The target was the bacterial endoribonuclease HigB.

Target sequence: MPRIKIILDVIEVAQTLEELDIIGFGFHALTGDKAGRYAITVLRNWRITFGWCNAEAIDIDLEDYHGK

Starting nanobody, numbered sequentially along the chain: QVQLVESGGALVQPGGSLRLSCAASGFPYPPLSMRWYRQAPGKEREWVAGMNVLLDIISYEDSVKGRFTISRDDARNTVYLQMNSLKPEDTAVYYCNVIGRGKYWGQGTQVTVSS

In silico complex, binder last:
Amino acid sequence: MPRIKIILDVIEVAQTLEELDIIGFGFHALTGDKAGRYAITVLRNWRITFGWCNAEAIDIDLEDYHGK
Amino acid sequence: QVQLVESGGALVQPGGSLRLSCAASGFPYPPLSMRWYRQAPGKEREWVAGMNVLLDIISYEDSVKGRFTISRDDARNTVYLQMNSLKPEDTAVYYCNVIGRGKYWGQGTQVTVSS
């Protein structure tokens, strides 16, 4: 899916979290038991999630999340 | 064969300046990201500055803002780190990192800031 590749490329090269706050990405921090992780929207029910350490995304995952 | 060679590390006094270079060769395409990291003795490697070529953004770690400047020379495939107002806490091995059709690291160049 072209959107997933574009998002992964941007995540891989970003050096600050502010660089990921791109129109259309739905970039936001997660809360609760996922505090310290972030999300970018792929589709209505799908998102890419990841942690952030030392100017790099870590533990990148693709999730079915039902709008949460 | 992709190669990254850092140079320019030296011993300097506090308040001094150095310019580090990272010469890239063997890249079949322009890089997407060019970064500087450093590692002080007994510490983990940490990001210092970077050029996000994909998004055309330059960013710096807070402790070096206003003192360090990253730049590049596309004709020579070289990235620079101009370091001014150097402090003893800047002492480290400095590493270049390039992201493109892979992630590549150089071998590092030693910077020592001491009286």
């Amino acid at each position: 899916m072209p959107r997933i590749k574009i998002i992964l490329d941007v995540i891989e090269v970003a050096q600050t979290l502010e660089e990921l706050d791109i129109i259309g990405f739905g970039f936001h921090a997660l809360t609760g038991d996922k505090a310290g992780r972030y999300a970018i929207t792929v589709l209505r029910n799908w998102r890419i999630t990841f942690g952030w350490c030392n100017a790099e995304a870590i533990d990148i995952d693709l999730e079915d999340y039902h709008g949460k | 064969q992709v190669q990254l060679v850092e140079s320019g590390g030296a011993l300097v006094q506090p308040g001094g300046s150095l310019r580090l270079s990272c010469a890239a060769s063997g890249f079949p395409y322009p890089p997407l990201s060019m970064r500087w990291y450093r590692q002080a003795p007994g510490k983990e490697r940490e990001w210092v500055a970077g050029m996000n070529v994909l998004l055309d953004i330059i960013s710096y770690e807070d402790s070096v803002k206003g003192r360090f400047t990253i730049s590049r020379d596309d004709a020579r495939n070289t990235v620079y780190l101009q370091m001014n107002s150097l402090k003893p806490e800047d002492t480290a091995v400095y590493y270049c990192n390039v992201i493109g059709r892979g992630k590549y690291w150089g071998q590092g160049t030693q910077v020592t800031v001491s009286s």

All structures and outcomes described here came from a model's predictions, and none was measured in an experiment.

## Design 1: Met51 and Leu54

The first design made the swaps Met51→Phe/Leu54→His in the binder's CDR2 loop. Met51 had only grazed the target's Gln15, while Leu54 lay against Asp9, Val10 and Val13 on a target helix.

The model judged this design less likely to bind than the starting sequence, which remained the parent. It found no reliable binding position. A polar histidine may have been a poor partner for two valines, though the phenylalanine could also have contributed.

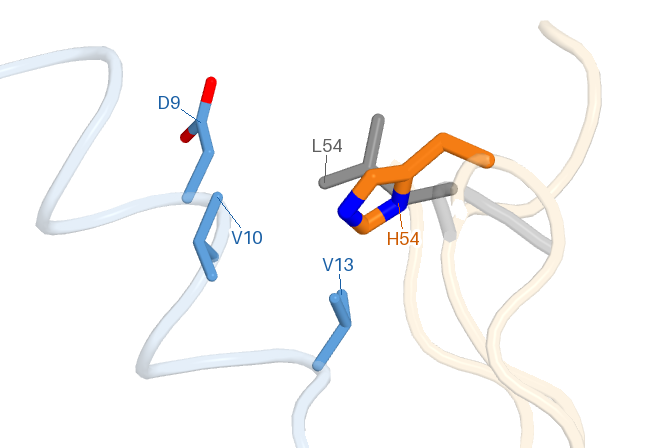
Leu54→His overlaid on the parent's pose near the target's Asp9, Val10 and Val13, with the old side chain gray, the new one orange and target residues blue. Only one of the repeated predictions is pictured each time, with dashes for its possible hydrogen bonds; the text counts only contacts that most of the models share.

## Design 2: Ser33

Ser33→Trp enlarged a small CDR1 residue that rested on the target's Val13.

The predicted chance of binding fell, and the parent sequence was kept. The model could not place the variant with confidence. Since this was the only swap, the likely explanation was that tryptophan's double ring needed more room than the site offered.

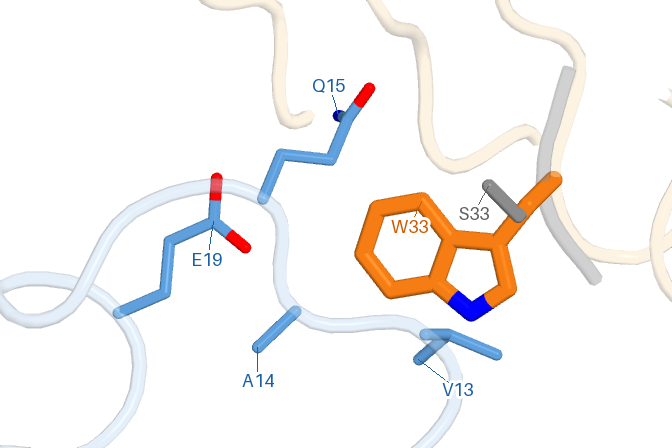
Ser33→Trp overlaid on the parent's pose, beside the target's Val13, Ala14, Gln15 and Glu19.

## Design 3: Leu32, Asn52 and Ile99

Leu32→Val/Asn52→Thr/Ile99→Met changed one residue in each CDR. All three had touched the target's Val13. Asn52 also hydrogen-bonded to the target's Glu19, and Ile99 leaned on its Glu12.

This design was less likely to bind, by the model, and was dropped. No dependable pose emerged. Even mild swaps alter reach and shape, and three together may have loosened the fit around Val13.

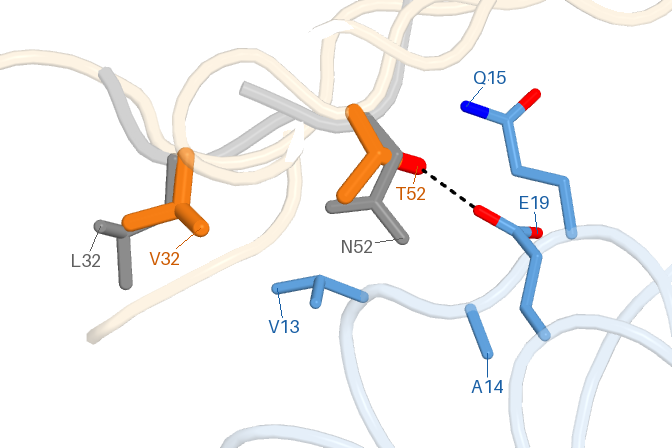
Asn52→Thr and Leu32→Val, with the target's Val13, Ala14, Gln15 and Glu19.

## Design 4: Leu32, Ser33 and Arg35

Next came Leu32→Met/Ser33→Glu/Arg35→Trp, all in CDR1. Leu32 and Ser33 sat against the target's Val13. Arg35 hydrogen-bonded to the backbone of the target's Glu12, Val13, Ala14 and Ala55, and touched its Gln15.

Binding became less likely in the prediction, so the parent sequence stayed. The pose was uncertain. Tryptophan cannot match arginine's spread of hydrogen-bond donors, and glutamate added negative charge near an acidic surface. Either could have hurt.

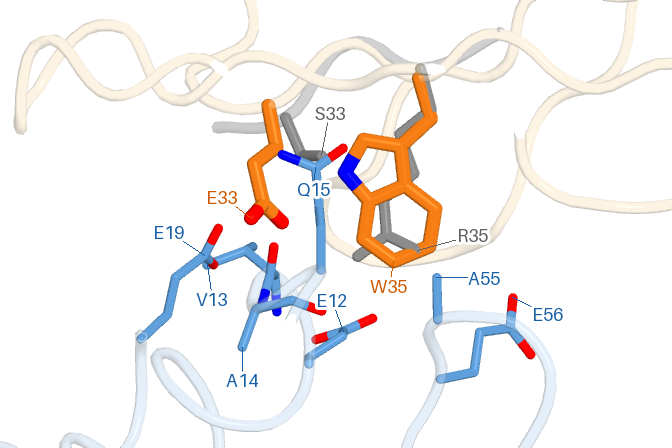
Arg35→Trp and Ser33→Glu overlaid on the parent's pose, near the target's Glu12 to Gln15, Glu19, Ala55 and Glu56.

## Design 5: Gly50 and Ile57

In CDR2, Gly50→Tyr/Ile57→Asp replaced a glycine whose backbone hydrogen-bonded to the target's Gln15 and an isoleucine lying against its Glu19.

The model rated the pair less likely to bind, and neither swap was kept. It settled on no clear arrangement. Tyrosine may have crowded a close backbone approach, while aspartate may have been repelled by Glu19.

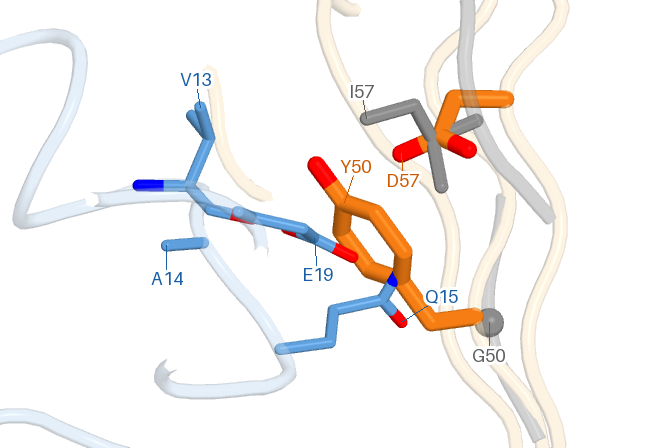
Gly50→Tyr and Ile57→Asp overlaid on the parent's pose, with the target's Val13, Ala14, Gln15 and Glu19.

## Design 6: Leu54 and Ser59

Leu54→Phe/Ser59→Leu put larger hydrophobic residues at two CDR2 positions. Leu54 had covered the target's Asp9, Val10 and Val13, and Ser59 had hydrogen-bonded to its Glu19.

The parent sequence held, because this design was predicted to be less likely to bind. Without a trustworthy pose the cause was open, but either larger side chain might have been too bulky.

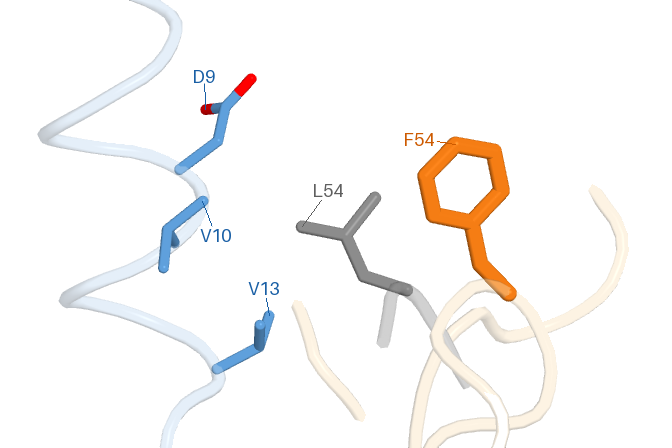
Leu54→Phe overlaid on the parent's pose, facing the target's Asp9, Val10 and Val13.

## Design 7: Positions 54 and 59 again

Leu54→Met/Ser59→Thr made gentler changes to the same leucine on the target helix and the same serine at the target's Glu19.

Here too the model found binding less likely, and the swaps were discarded. It could not dock the design convincingly. Methionine remained hydrophobic and threonine retained a hydroxyl, which suggested that exact shape mattered at one or both sites.

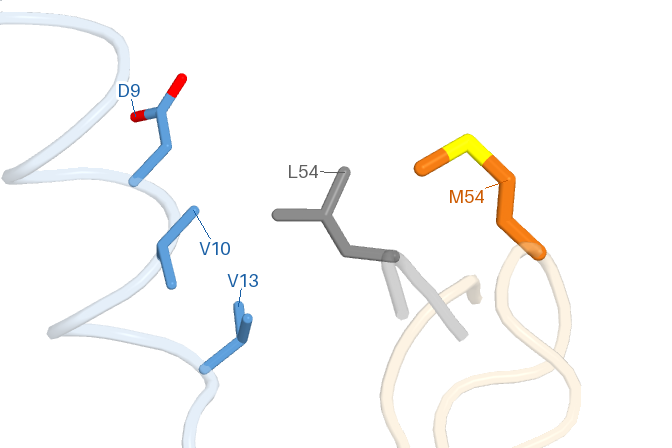
Leu54→Met overlaid on the parent's pose, next to the target's Asp9, Val10 and Val13.

## Design 8: Ile57

The single swap Ile57→Arg placed a positive charge where a hydrophobic CDR2 residue had met the target's Glu19.

By the model, this design was far more likely to bind, and it became the parent sequence. Arg57 still lay against Glu19, with no salt bridge evident. Elsewhere, the binder's Met51 backbone gained a hydrogen bond to the target's Gln15, Asn52 gained one to the target's Val13 backbone, and Trp47 lost its bond to Gln15. Arginine probably complemented the negative charge of the target's Glu18 and Glu19, and may have helped CDR2 settle.

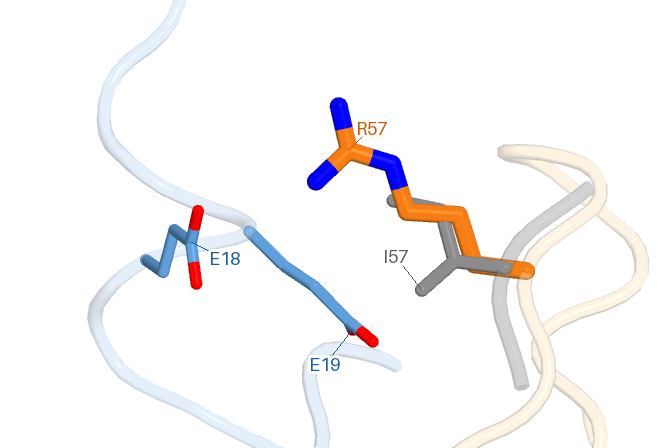
Ile57→Arg beside the target's Glu18 and Glu19.

## Design 9: Arg35 and Asn52

Arg35→Gln/Asn52→Met altered two polar residues. In the new parent, Arg35 bonded to the backbone of the target's Val13, Ala14 and Ala55 and touched its Gln15. Asn52 rested on the target's Val13 and bonded to that residue's backbone and to Glu19.

The predicted likelihood of binding dropped steeply, and the design was set aside. No credible pose remained. Glutamine is shorter than arginine and uncharged, and methionine's side chain donates no hydrogen bonds, so both networks were probably compromised.

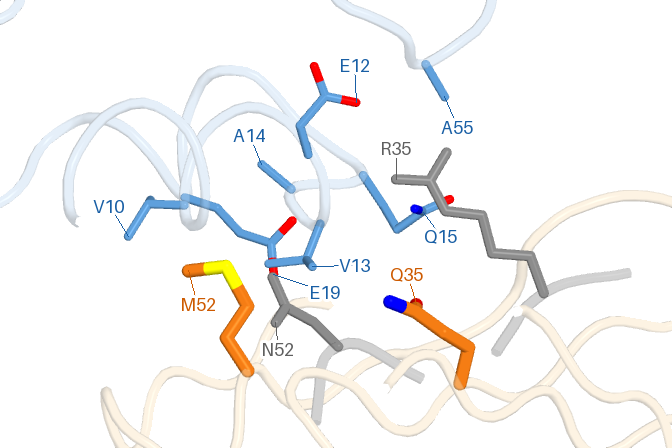
Asn52→Met and Arg35→Gln among the target's Val10, Glu12 to Gln15, Glu19 and Ala55.

## Design 10: Tyr29 and Ser59

Tyr29→Ser/Ser59→Ala shrank two side chains. Tyr29, in CDR1, had no lasting contact with the target, whereas Ser59 touched the target's Gln15 and hydrogen-bonded to its Glu19.

The model considered this design more likely to bind, and both swaps were carried forward. Ser29 stayed clear of the target. Ala59 kept the Gln15 contact without the hydrogen bond, and the binder's Asn52 now touched Gln15 too. Small size may have mattered more than a hydroxyl at position 59, consistent with the leucine and threonine designs, but an indirect effect of Ser29 could not be excluded.

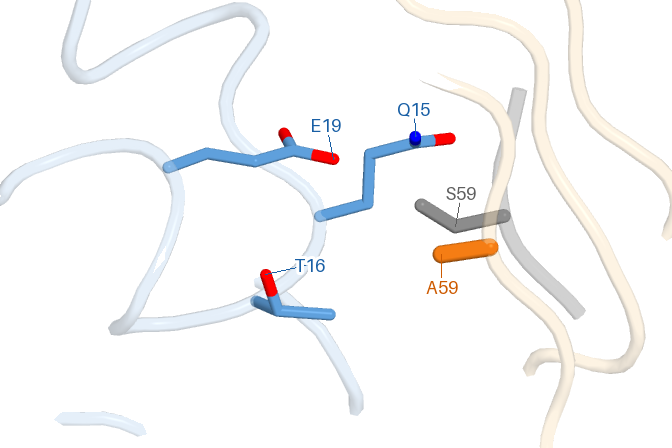
Ser59→Ala with the target's Gln15, Thr16 and Glu19.

## Design 11: Leu55, Asp56 and Arg57

Leu55→Ile/Asp56→Arg/Arg57→Ile shifted the CDR2 arginine back by one position. Leu55 had lain against the target's Glu19 and Ile22, and Arg57 against Glu19. Asp56 had no regular partner on the target.

This design was much less likely to bind in the model's view, and the parent sequence stood. Its placement was unresolved. Undoing the swap from design 8 was a probable cause, and a positive charge next door apparently did not compensate.

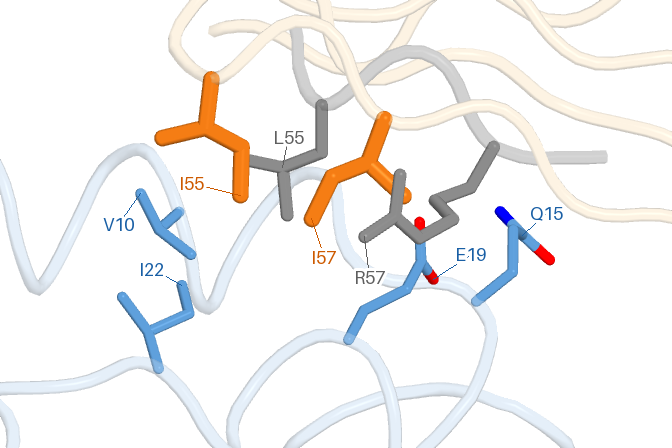
Leu55→Ile and Arg57→Ile near the target's Val10, Gln15, Glu19 and Ile22.

## Design 12: Arg35, Asn52 and Ile58

Arg35→Leu/Asn52→Thr/Ile58→Leu revisited the arginine that bonded to the target's backbone and the asparagine that bridged its Val13 and Glu19. Ile58, in CDR2, had only brushed the target's Gln15.

The model put binding as far less likely, and none of the swaps survived. It offered no firm pose. Leucine's side chain cannot form hydrogen bonds, and threonine may have been too short to span both of Asn52's partners.

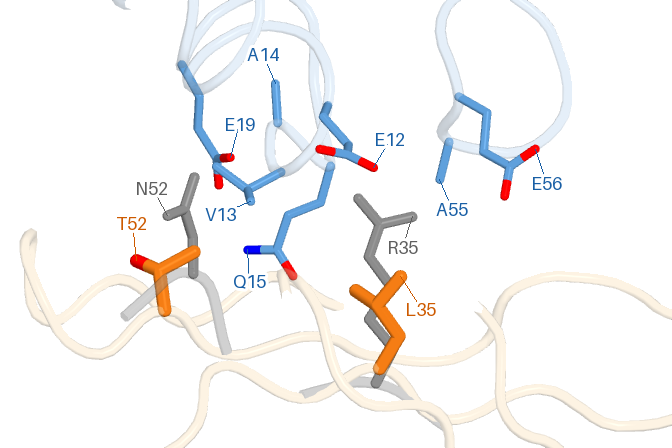
Arg35→Leu and Asn52→Thr overlaid on the parent's pose, with the target's Glu12 to Gln15, Glu19, Ala55 and Glu56.

## Design 13: Val53, Asp56 and Lys103

Val53→Leu/Asp56→Asn/Lys103→Arg changed two CDR2 residues that made no consistent target contact, along with a CDR3 lysine that formed a salt bridge with the target's Glu56.

Binding was predicted to be more likely, making this design the parent sequence. Arg103 kept that salt bridge, added another with the target's Glu12 and hydrogen-bonded to the Glu12 backbone. The binder's Leu53 and Asn56 stayed off the target, and Asn52 lost its bond to the Val13 backbone. Arginine's broad charged tip plausibly helped by engaging two acids at once. Removing Asp56's negative charge may also have contributed.

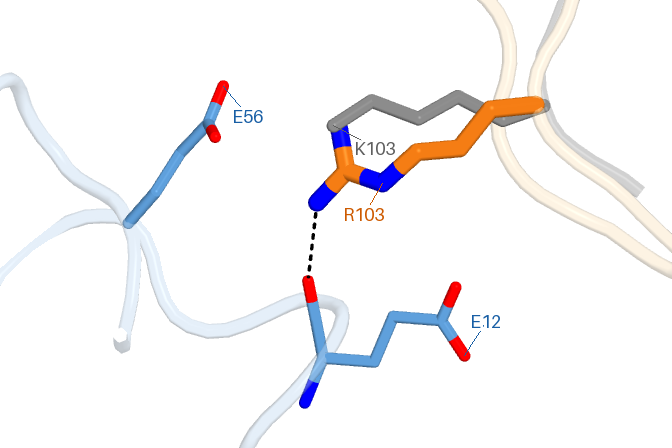
Lys103→Arg with the target's Glu12 and Glu56.

## Design 14: Leu32, Leu54 and Leu55

Leu32→Phe/Leu54→Ile/Leu55→Ile replaced three leucines. Leu32 had touched the target's Val13, Leu54 its Asp9, Val10 and Val13, and Leu55 its Glu19 and Ile22.

The result was far less likely to bind, according to the model, and was not retained. Phe32 still met Val13, but Ile54 merely grazed it and Ile55 reached only Glu19. The binder's Arg103 lost both links to the target's Glu12. Isoleucine branches closer to the backbone than leucine, which probably left less of each side chain against the target.

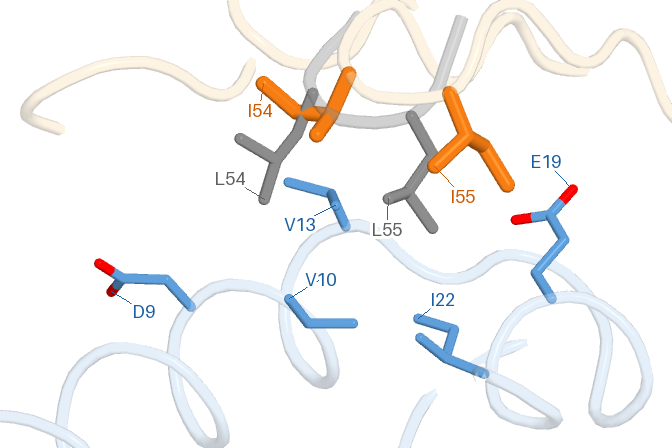
Leu54→Ile and Leu55→Ile facing the target's Asp9, Val10, Val13, Glu19 and Ile22.

## Design 15: Leu32, Leu55 and Gly100

Leu32→Phe/Leu55→Ile/Gly100→Ser again changed the leucine on the target's Val13 and the one on its Glu19 and Ile22. Gly100, in CDR3, had no stable target contact.

Modelled binding was less likely than for the parent sequence, which was kept. Phe32 hardly reached Val13, Ile55 missed Ile22, and Ser100 found no partner. The binder's Ile99 gained contact with Val13, but Arg57 left Glu19 and Arg103 lost its salt bridge to the target's Glu12. The milder decline than in design 14 hinted at the value of Leu54.

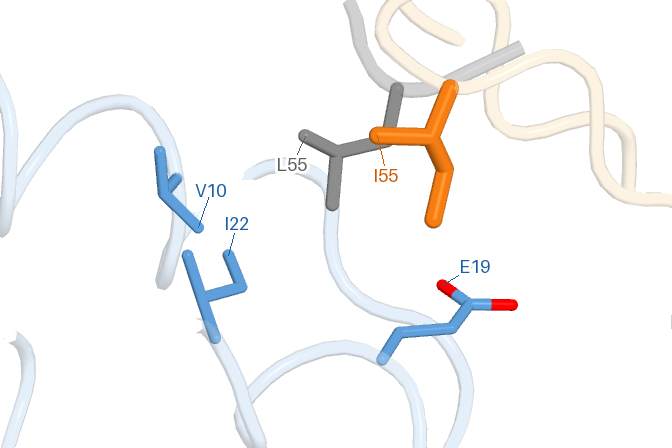
Leu55→Ile near the target's Val10, Glu19 and Ile22.

## Design 16: Leu32

Leu32→Phe was then made alone, at the CDR1 contact with the target's Val13.

By itself it left the design less likely to bind in the model, and leucine stayed. Phe32 maintained the Val13 contact, while the binder's Arg103 lost its hydrogen bond to the target's Glu12 backbone. The larger ring may have nudged the interface out of alignment.

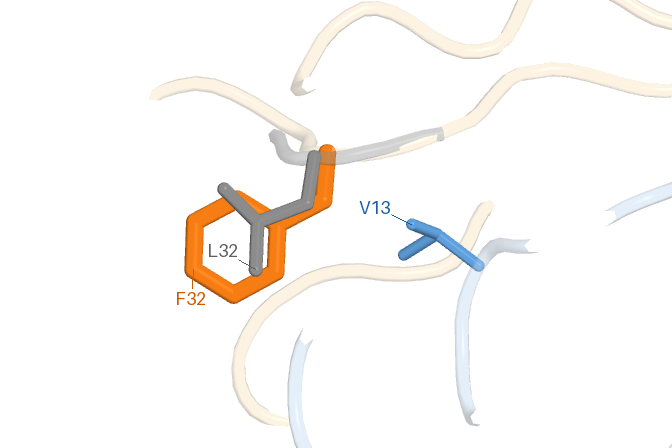
Leu32→Phe beside the target's Val13.

## Design 17: Leu53 and Leu55

Leu53→Ala/Leu55→Ile paired a CDR2 position that had no persistent target contact with the leucine lying on the target's Glu19 and Ile22.

The model saw a lower likelihood of binding, so the parent sequence was unchanged. Ala53 made no steady contact, and Ile55 once more met Glu19 but not Ile22, although the binder's Ile99 picked up the target's Val13. The recurring loss of Ile22 pointed to position 55, without ruling out a role for Leu53 in shaping the loop.

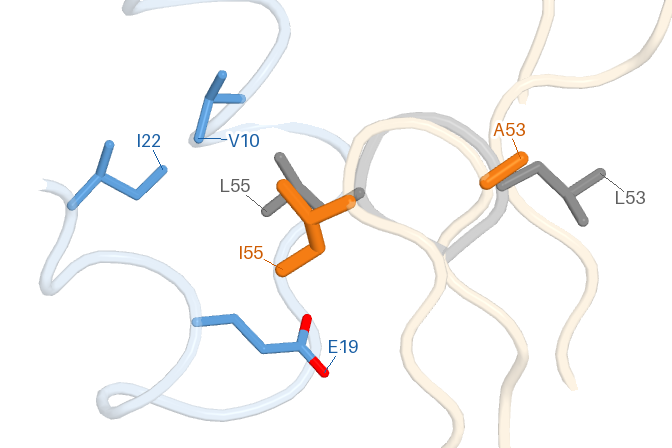
Leu55→Ile and Leu53→Ala, with the target's Val10, Glu19 and Ile22.

## Design 18: Ile58, Ile99 and Arg103

Ile58→Leu/Ile99→Phe/Arg103→Asp included a charge reversal in CDR3. Ile58 had skimmed the target's Gln15, Ile99 had rested on its Glu12, and Arg103 had bridged its Glu12 and Glu56.

The model rejected this design as much less likely to bind. Phe99 still touched Glu12, but Leu58 and Asp103 had no steady partners. The binder's Arg35 and Trp47 gained hydrogen bonds to the target's Glu12 backbone and Gln15 respectively, while Asn52 lost contact with its Val13. Trading two salt bridges for an acid near two glutamates was probably the main cost.

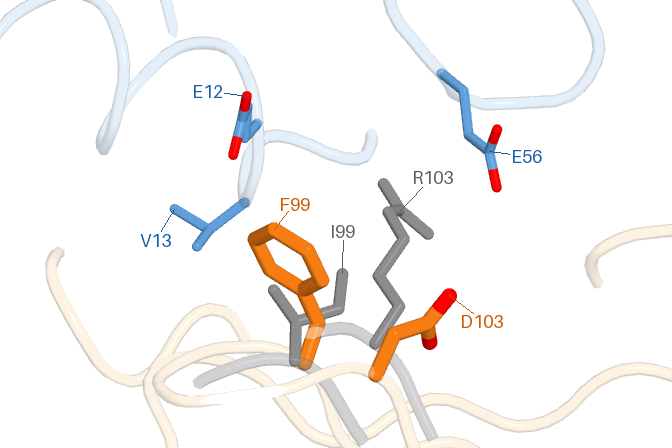
Ile99→Phe and Arg103→Asp near the target's Glu12, Val13 and Glu56.

## Design 19: Leu55, Arg57 and Arg103

Leu55→Ile/Arg57→Leu/Arg103→Asn changed the leucine on the target's Glu19 and Ile22, the arginine at its Glu19, and the arginine between its Glu12 and Glu56.

The predicted chance of binding fell sharply, leaving the parent sequence in place. No convincing pose was found. Losing two positive charges probably removed much of the attraction to this acidic surface.

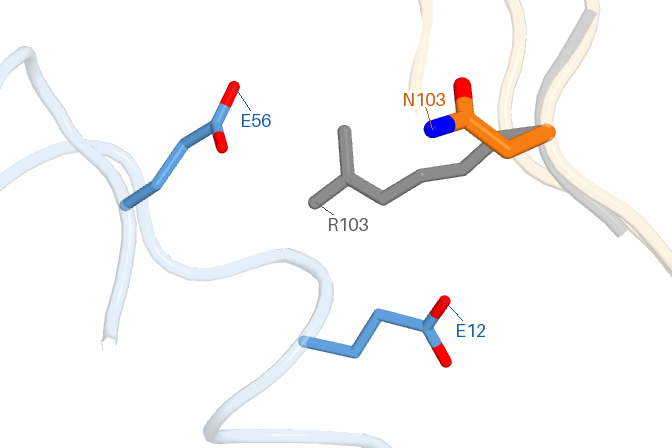
Arg103→Asn overlaid on the parent's pose, with the target's Glu12 and Glu56.

## The resulting sequence

Design 13 was the best overall, carrying Tyr29→Ser/Val53→Leu/Asp56→Asn/Ile57→Arg/Ser59→Ala/Lys103→Arg. By the model it was far more likely to bind than the start, with moderate confidence in its interface.

Final sequence: QVQLVESGGALVQPGGSLRLSCAASGFPSPPLSMRWYRQAPGKEREWVAGMNLLLNRIAYEDSVKGRFTISRDDARNTVYLQMNSLKPEDTAVYYCNVIGRGRYWGQGTQVTVSS

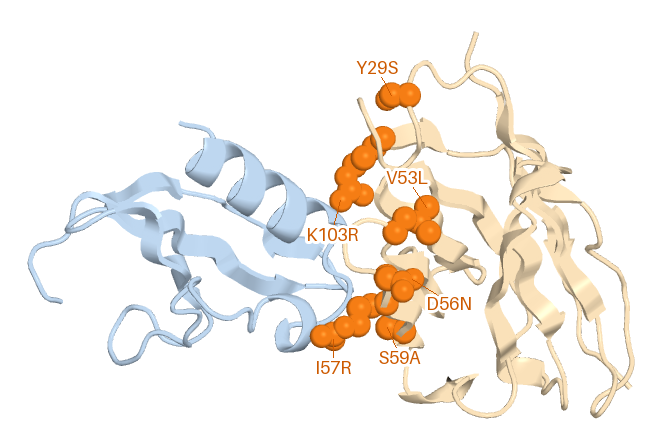
The whole final complex, with the target pale blue, the binder pale orange and the side chains that differ from the start as orange spheres.

## What HigB wants from a binder

The predictions favored positive charge at specific sites: Arg57 against the target's Glu19, and Arg103 between its Glu12 and Glu56. Only the benefit of Arg57 was isolated by a single swap. They also favored keeping the binder's hydrogen-bond donors, with Arg35 reaching the backbone of the target's Val13, Ala14 and Ala55, and Asn52 reaching its Glu19. In the framework, which was never varied, Tyr37 bonded to the target's Glu56, and the Arg45 and Trp47 backbones to its Asn54.

The hydrophobic contacts appeared to depend on shape. The model preferred leucine at binder positions 32 and 54, around the target's Val13, and at 55, where it reached the target's Ile22. Ile99 was retained against the target's Glu12, and small residues suited binder positions 33, 50 and 59.

The predictions argued against aromatic bulk at binder positions 32 and 33. With less certainty, since these swaps came in groups, they also disfavored isoleucine at 54 or 55, replacing Arg35 or Asn52, and putting acidic side chains opposite the target's glutamates.